The target was a serine aminopeptidase S33 domain-containing protein from Mesangiospermae.

Target sequence: MNYANIVDIAFKEPAVRQQVRSNPYCYKGRLRLKTGNELLRVSIDIEKRLNEVSLPFIVLHGGDDKVTDKNVSEQLYNVASSTDKTFKLYPGMWHALLHGEPSSNIEIVFSDIIGWLEERVSLGNSRLEREQKQQNDDSNLKMKEKEEQKQQNDDSNLKMKEKEEQTIS

Starting binder sequence: NDDDGRSLEELSEDFMRSFTEALKNNASVNEFYNIALDFLRKVRAKDDPDEGDAVSFALHIMALFMLIYLSRQ

Predicted starting complex, target first:
């Protein structure tokens, strides 16, 4: 499929199609050439290893996308081993969810992405708080061991000062 | 805002720099999500007609490099 055909089926809004056609660097100029070659190589490798995708992820697909088959996105979702995976299918939307749709649709997609990220950032912060609590409990155990040393082991306390550079929270 | 004054290009470059450094340092997934969230918020605040292109590019880069990162775990 050539570039002109892709523009006609990827970008829903006619004004955006005209912008892309009149400035061929508008879309392509944001993808660096070296990065493009690495993306192709990695894509080939990943297609063989979809079941190893274990990270939290979100996949977004337009229900009327004529450029990319939504079954590819469903395959990633179904095969990935991640226990935190989200698939969003947008009825009536096309390929370019963030810049080829009407403004109200673009807002929906941005809001879904930001909300998904905000939830994961919040969950990660809660985990860090629990880990800090565990470290504090371990420090209390060290204080009990200090009493067994009977004392003035100033050098051990000085070693703990190096750890205090990270502390504070 | 306003006060920041950074262009969309400068924001995209800062995103790539932060993301690349996080990859080199084997940062946690939470850090990558923080980098993406910070970028998205800053880009949306500029209300630039090119925001969708910039965000699409950055998110595609992030998704592929996160998959590479996973395959090395």
């Amino acid at each position: 499929m050539n570039y002109a055909n892709i523009v006609d089926i990827a970008f829903k809004e006619p004004a955006v199609r005209q912008q892309v056609r009149s400035n061929p660097y508008c879309y392509k100029g944001r993808l660096r050439l070296k990065t493009g070659n690495e993306l192709l190589r990695v894509s080939i490798d990943i297609e063989k290893r979809l079941n190893e995708v274990s990270l939290p992820f979100i996949v977004l697909h337009g229900g009327d996308d004529k450029v990319t088959d939504k079954n590819v996105s469903e395959q990633l979702y179904n095969v990935a081993s991640s226990t935190d995976k989200t698939f969003k299918l947008y009825p009536g939307m096309w390929h370019a969810l963030l810049h080829g749709e009407p403004s109200s649709n673009i807002e929906i997609v941005f809001s879904d992405i930001i909300g998904w990220l905000e939830e994961r950032v919040s969950l990660g912060n809660s985990r860090l708080e629990r880990e800090q609590k565990q470290q504090n409990d371990d420090s209390n155990l060290k204080m009990k061991e200090k009493e067994e040393q009977k004392q003035q082991n100033d050098d051990s306390n000085l070693k703990m000062k190096e750890k205090e550079e990270q502390t504070i929270s | 805002n306003d006060d920041d004054g950074r262009s969309l290009e400068e924001l995209s470059e800062d995103f790539m720099r932060s993301f690349t450094e996080a990859l080199k340092n084997n940062a946690s997934v939470n850090e990558f999500y923080n980098i993406a969230l910070d970028f998205l918020r800053k880009v949306r605040a500029k209300d630039d007609p090119d925001e969708g292109d910039a965000v699409s590019f950055a998110l595609h880069i992030m998704a592929l490099f996160m998959l590479i990162y996973l395959s090395r775990q």

Every structure and binding outcome here came from prediction, and none was measured.

The first candidate combined L37F and L70Q. L37, on the binder's second helix, lay against the target's I114, L117, E118 and V121, while L70, on its third helix, touched the target's V53–L55 loop. After these changes, the binder was predicted to bind far more loosely, and the starting design remained the current lead. No reliable pose emerged. A rigid ring may have crowded the site that leucine filled, though either change could have been responsible.

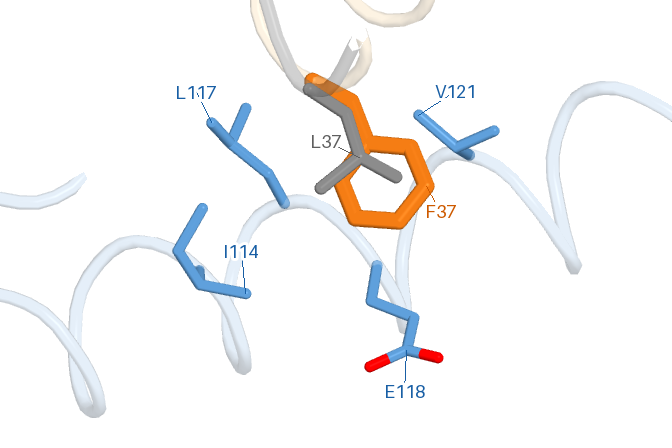
L37F beside target I114, L117, E118 and V121, with the old side chain gray, the new one orange and target residues blue. In every panel, a dashed line is a polar contact in that particular model; the text counts only contacts that most of the models share.

Next came N34I, where the binder met the target's V121, and F57W, where its third helix met the target's R30 and L31. So edited, the binder was expected to bind about as strongly, and neither change was kept. I34 still touched V121, W57 found no lasting partner, and binder L64 picked up the target's V42. The phenylalanine's contacts seemed dispensable.

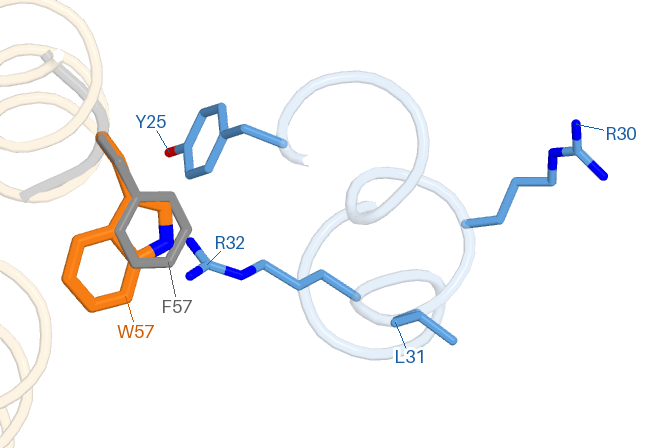
F57W with target Y25, R30, L31 and R32.

V55L and L70T both altered the third helix, where V55 had rested on the target's F110 and L70 on the V53–L55 loop. This variant was modelled as a worse binder than the current lead. L55 of the binder added the target's L98, while T70 touched E52 and made a backbone hydrogen bond to R49. The pose moved, and binder I61, L67 and I68 lost the target's L39, V53 and V42, respectively, which may have outweighed the gains.

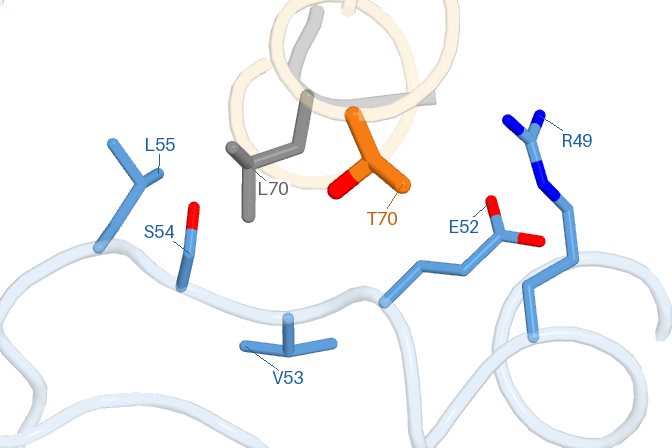
L70T with target R49, E52, V53, S54 and L55.

The next candidate paired Y33F with L70Q. Binder Y33 had hydrogen-bonded to the backbone of the target's P56 and packed against P56, W116 and L117, while L70 lay on the neighboring loop. After these changes, the binder was predicted to bind tighter, and it became the current lead. F33 gave up the hydrogen bond but kept the packing and added R120. Q70 hydrogen-bonded to the target's S54 and to the backbone of E52, S54 and L55. An amide can satisfy exposed loop backbone as leucine cannot, a plausible benefit, although the credit belonged to the pair. This also made L37F the likelier culprit earlier.

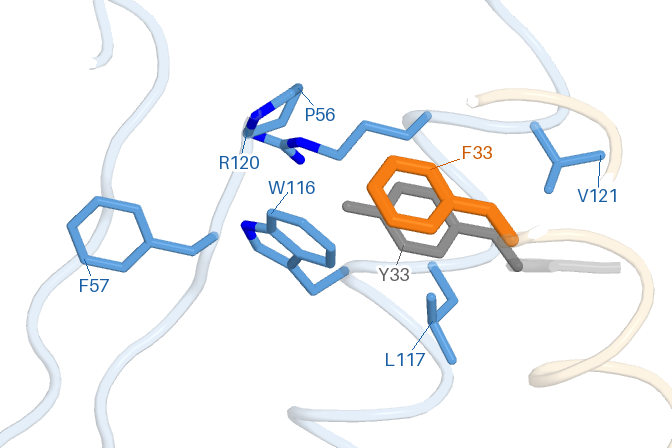
Y33F with target P56, F57, W116, L117, R120 and V121.

V55A and F57K followed. In the current lead, binder V55 touched the target's F110, and binder F57 now touched L39. With both changes, the binder was expected to bind more strongly, and both were carried forward. The pose shifted: A55 still met F110, K57 had no stable contact, binder V29 gained the target's P56, and binder L40 left F110. Alanine may have let the helix settle differently, and lysine suits solvent exposure, but the contacts gave no clear explanation.

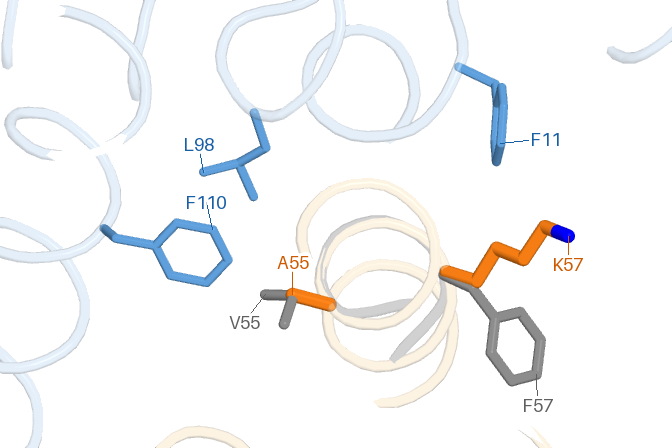
F57K and V55A with target F11, L98 and F110, the old binder laid onto the new pose.

A36I and L40N changed the second helix, where A36 had grazed the target's L117 and L40 had packed against I114. This variant was computed to be a far worse binder than the current lead, with no trustworthy pose. A polar amide facing a hydrophobic surface was a plausible cause, though the branched isoleucine might also have fitted poorly.

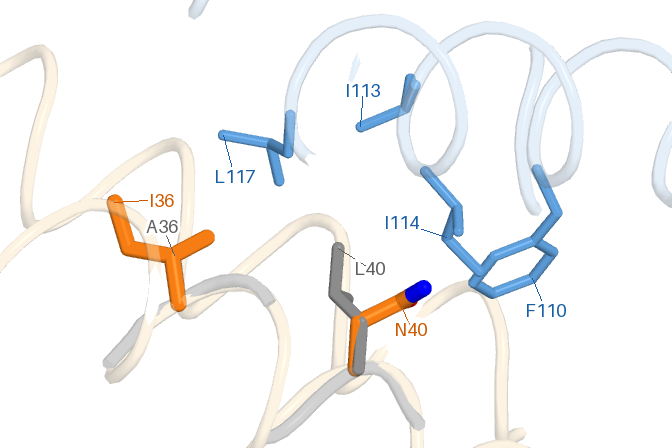
L40N and A36I laid onto the earlier design's pose, with target F110, I113, I114 and L117.

G52L and S71I enlarged third-helix residues. G52 had only brushed the target's L98, H99 and F110, and S71 had no consistent partner. After these changes, the binder was predicted to bind more loosely. L52 reached the target's H99, I106 and F110, and I71 reached I46 and R49. However, the binder moved, its E51 and A55 losing F110 and its V29 losing P56. The added bulk seemed to displace existing contacts as it made new ones.

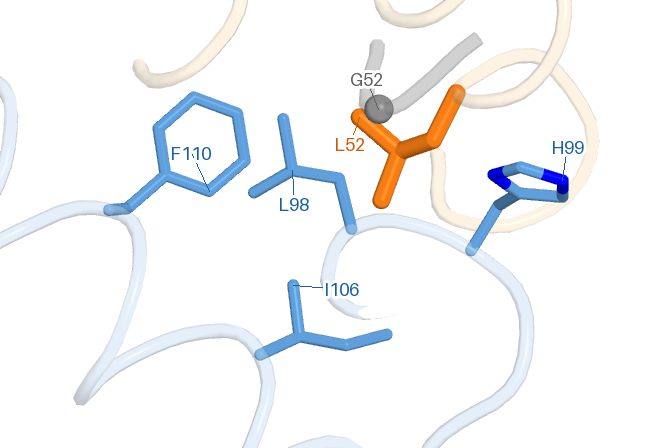
G52L with target L98, H99, I106 and F110.

F33Y and Q70L restored starting residues, replacing the ring that met the target's P56, W116, L117 and R120 and the amide that bonded to its loop. Edited this way, the binder was expected to bind far less strongly. In a shifted pose, Y33 regained its hydrogen bond to P56 but lacked W116 and R120, and L70 touched only V53. This supported the value of F33 and Q70 together, without separating them.

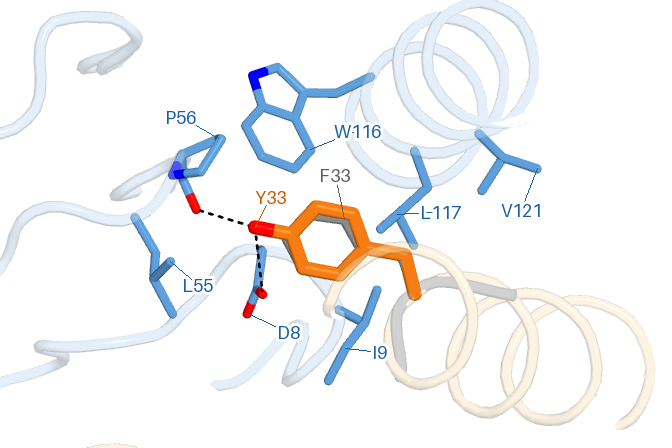
F33Y with target D8, I9, L55, P56, W116, L117 and V121.

In the next candidate, L40V shortened the binder residue on the target's I114, and K57P replaced a lysine with no regular partner. The variant was modelled as a far worse binder than the current lead. The pose changed, with V40 touching the target's F110, I113, I114 and L117 and P57 skimming K28. Broader contact was evidently not enough. Proline lacks the backbone hydrogen that a helix needs, and valine also favors helices less than leucine, so either could have unsettled the binder.

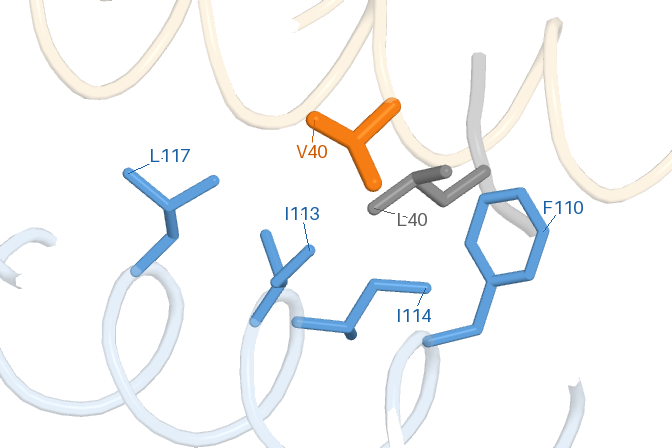
L40V with target F110, I113, I114 and L117.

S56G and Q70V came next. Binder S56 had lightly touched the target's L98 and H99, while Q70 hydrogen-bonded to the E52–L55 stretch. After these changes, the binder was predicted to bind more loosely. The pose moved, G56 only grazed H99, and V70 made no lasting contact. Valine's side chain cannot hydrogen-bond, which fitted a preference for glutamine here, although glycine may also have loosened the helix.

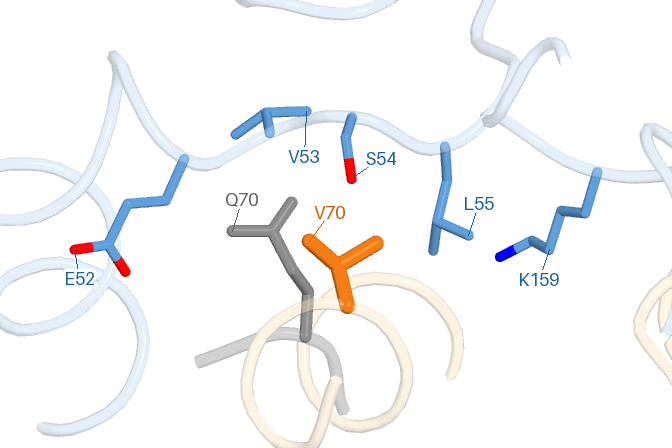
Q70V with target E52, V53, S54, L55 and K159.

Another candidate joined A36L, at the binder position that grazed the target's L117, to M62S, at a third-helix position without steady contact. With these changes, the binder was expected to bind more strongly, and it became the current lead. L36 packed against L117, S62 stayed uninvolved, and a shift in pose took binder V29 off the target's P56. Leucine probably filled space that alanine had left, though an indirect contribution from M62S remained possible.

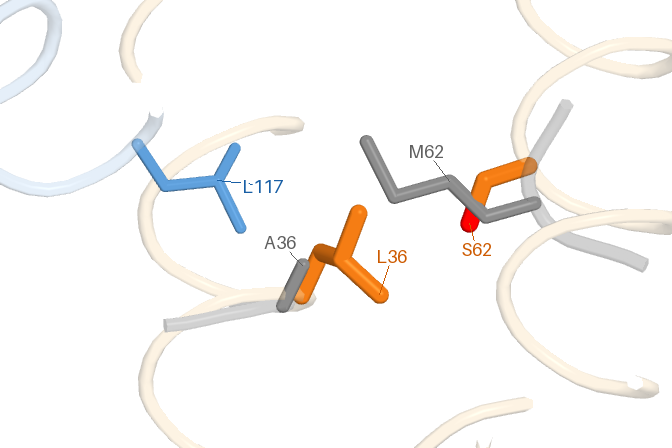
A36L and M62S with target L117.

L36Y and L40P then replaced the binder leucines lying on the target's L117 and I114. This variant was computed to be a far worse binder than the current lead, and it had no dependable pose. Proline probably disrupted the second helix, and tyrosine may have been too large for the space beside L117.

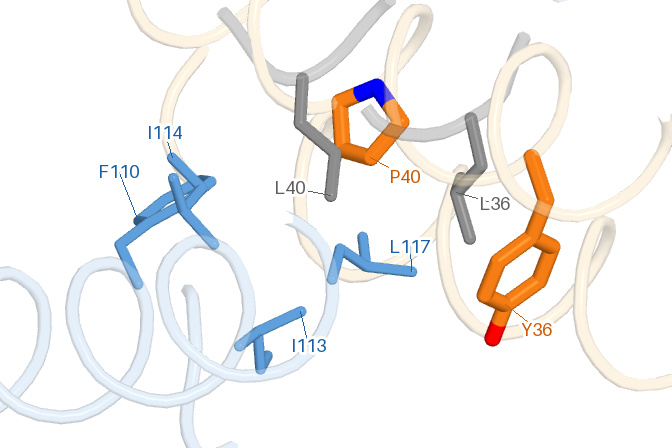
L40P and L36Y laid onto the earlier design's pose, with target F110, I113, I114 and L117.

V29L and N34R altered binder residues that touched the target's L55 and V121, respectively. After these changes, the binder was predicted to bind about as before, and the current lead stood. L29 switched to the target's P56, and R34 only brushed V121. Together with the earlier isoleucine, this suggested that position 34 tolerated quite different chemistries.

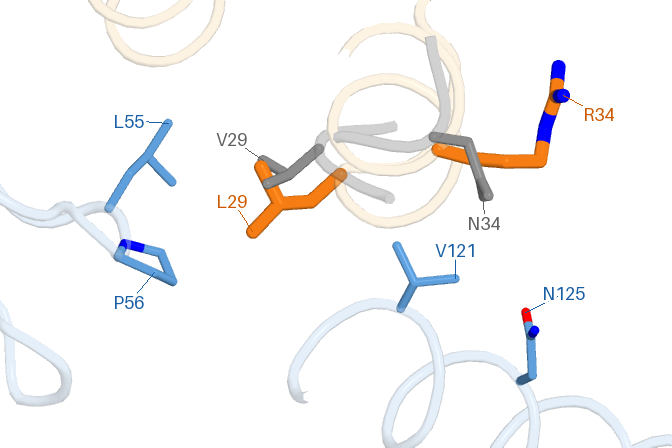
V29L and N34R with target L55, P56, V121 and N125.

D50I and K57I removed charges from the third helix. In the current lead, D50 hydrogen-bonded to the target's Q19, and K57 just reached C26. So edited, the binder was expected to bind less strongly. Neither isoleucine found a stable partner, the pose shifted, and binder E51 lost the target's F110. Giving up a hydrogen bond for nonpolar groups with nothing to pack against was a likely cost.

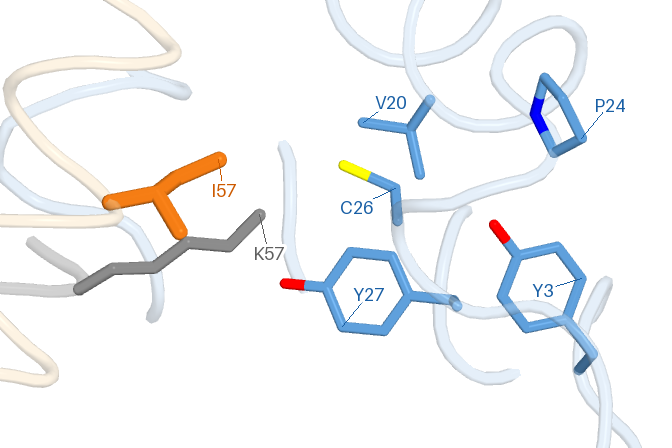
K57I with target Y3, V20, P24, C26 and Y27.

E9M changed a first-helix residue with no regular target contact, and the accompanying L40M changed the leucine on the target's I114. The variant was modelled as about as good a binder as the current lead, and it was not adopted. M9 stayed uninvolved, M40 spread across the target's F110, I113 and I114, and binder E51 lost F110. Methionine, like leucine, is hydrophobic and comfortable in a helix, which may explain why it was tolerated when candidates carrying asparagine, valine or proline here fared badly.

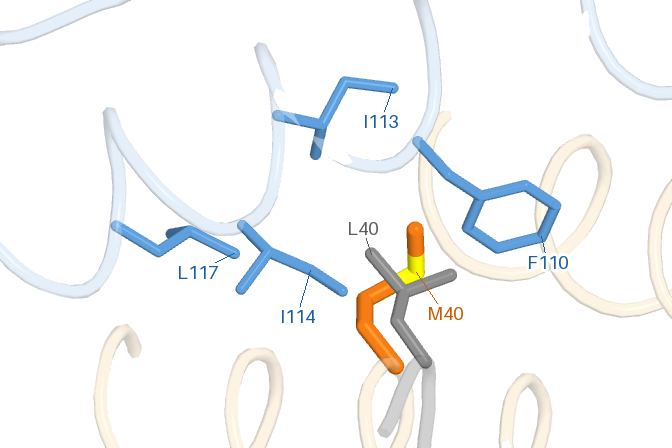
L40M with target F110, I113, I114 and L117.

E9L and A54Y involved binder positions that both lacked steady contact with the target. After these changes, the binder was predicted to bind much as before, leaving the current lead in place. Neither new side chain engaged the target, although the pose shifted and binder E51 left F110. Extra hydrophobic surface apparently offered little without a partner.

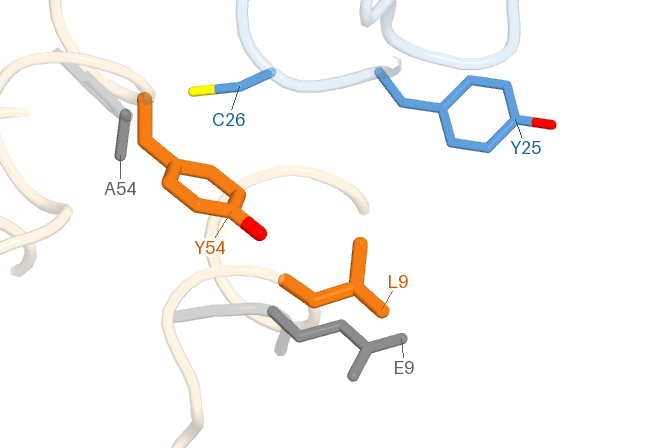
E9L and A54Y with target Y25 and C26.

N30I and L37N both lay on the second helix. Binder N30 had touched the target's G124 and hydrogen-bonded to N125, while L37 sat among I114, L117, E118 and V121. With these changes, the binder was expected to bind far less strongly, and no credible pose was found. Each change reversed the polarity of a well-matched residue, so either could have done the damage.

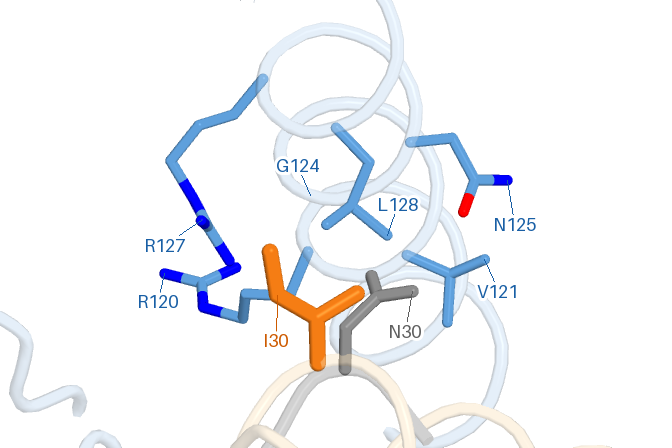
N30I laid onto the earlier design's pose, with target R120, V121, G124, N125, R127 and L128.

The best design overall carried Y33F, A36L, V55A, F57K, M62S and L70Q. It was predicted to bind far better than the starting binder, with a confidently modelled interface.

Final binder sequence: NDDDGRSLEELSEDFMRSFTEALKNNASVNEFFNILLDFLRKVRAKDDPDEGDAASKALHISALFMLIYQSRQ

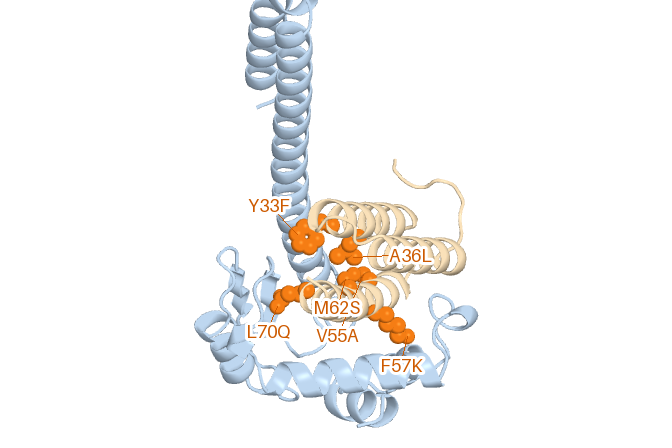
The final complex, with the target pale blue, the binder pale orange and side chains that differ from the start as orange spheres.

The predictions favored a hydrophobic stripe on the binder's second helix, laid along the target helix bearing I114, L117 and V121: phenylalanine at 33, leucine at 36 and 37, and leucine or methionine at 40. Polar contacts bordered it throughout the final model, with binder N30 bonding to the target's N125, and R41 and R44 forming salt bridges to E118 and E107, though none was tested alone.

On the third helix, the predictions favored glutamine at 70 for the target's loop backbone, small residues at 52 and 55 near the target's F110, aspartate at 50 for its Q19, and lysine at 57. Binder L64, L67 and I68 supplied hydrophobic contact with the target's L39, I46 and V42, while positions 9, 34 and 54 looked permissive. Because changes came in pairs, these preferences remained inferences. The predictions argued against proline within the helices, asparagine at 37 or 40, aromatic rings at 36 or 37, and added bulk that displaced existing contacts.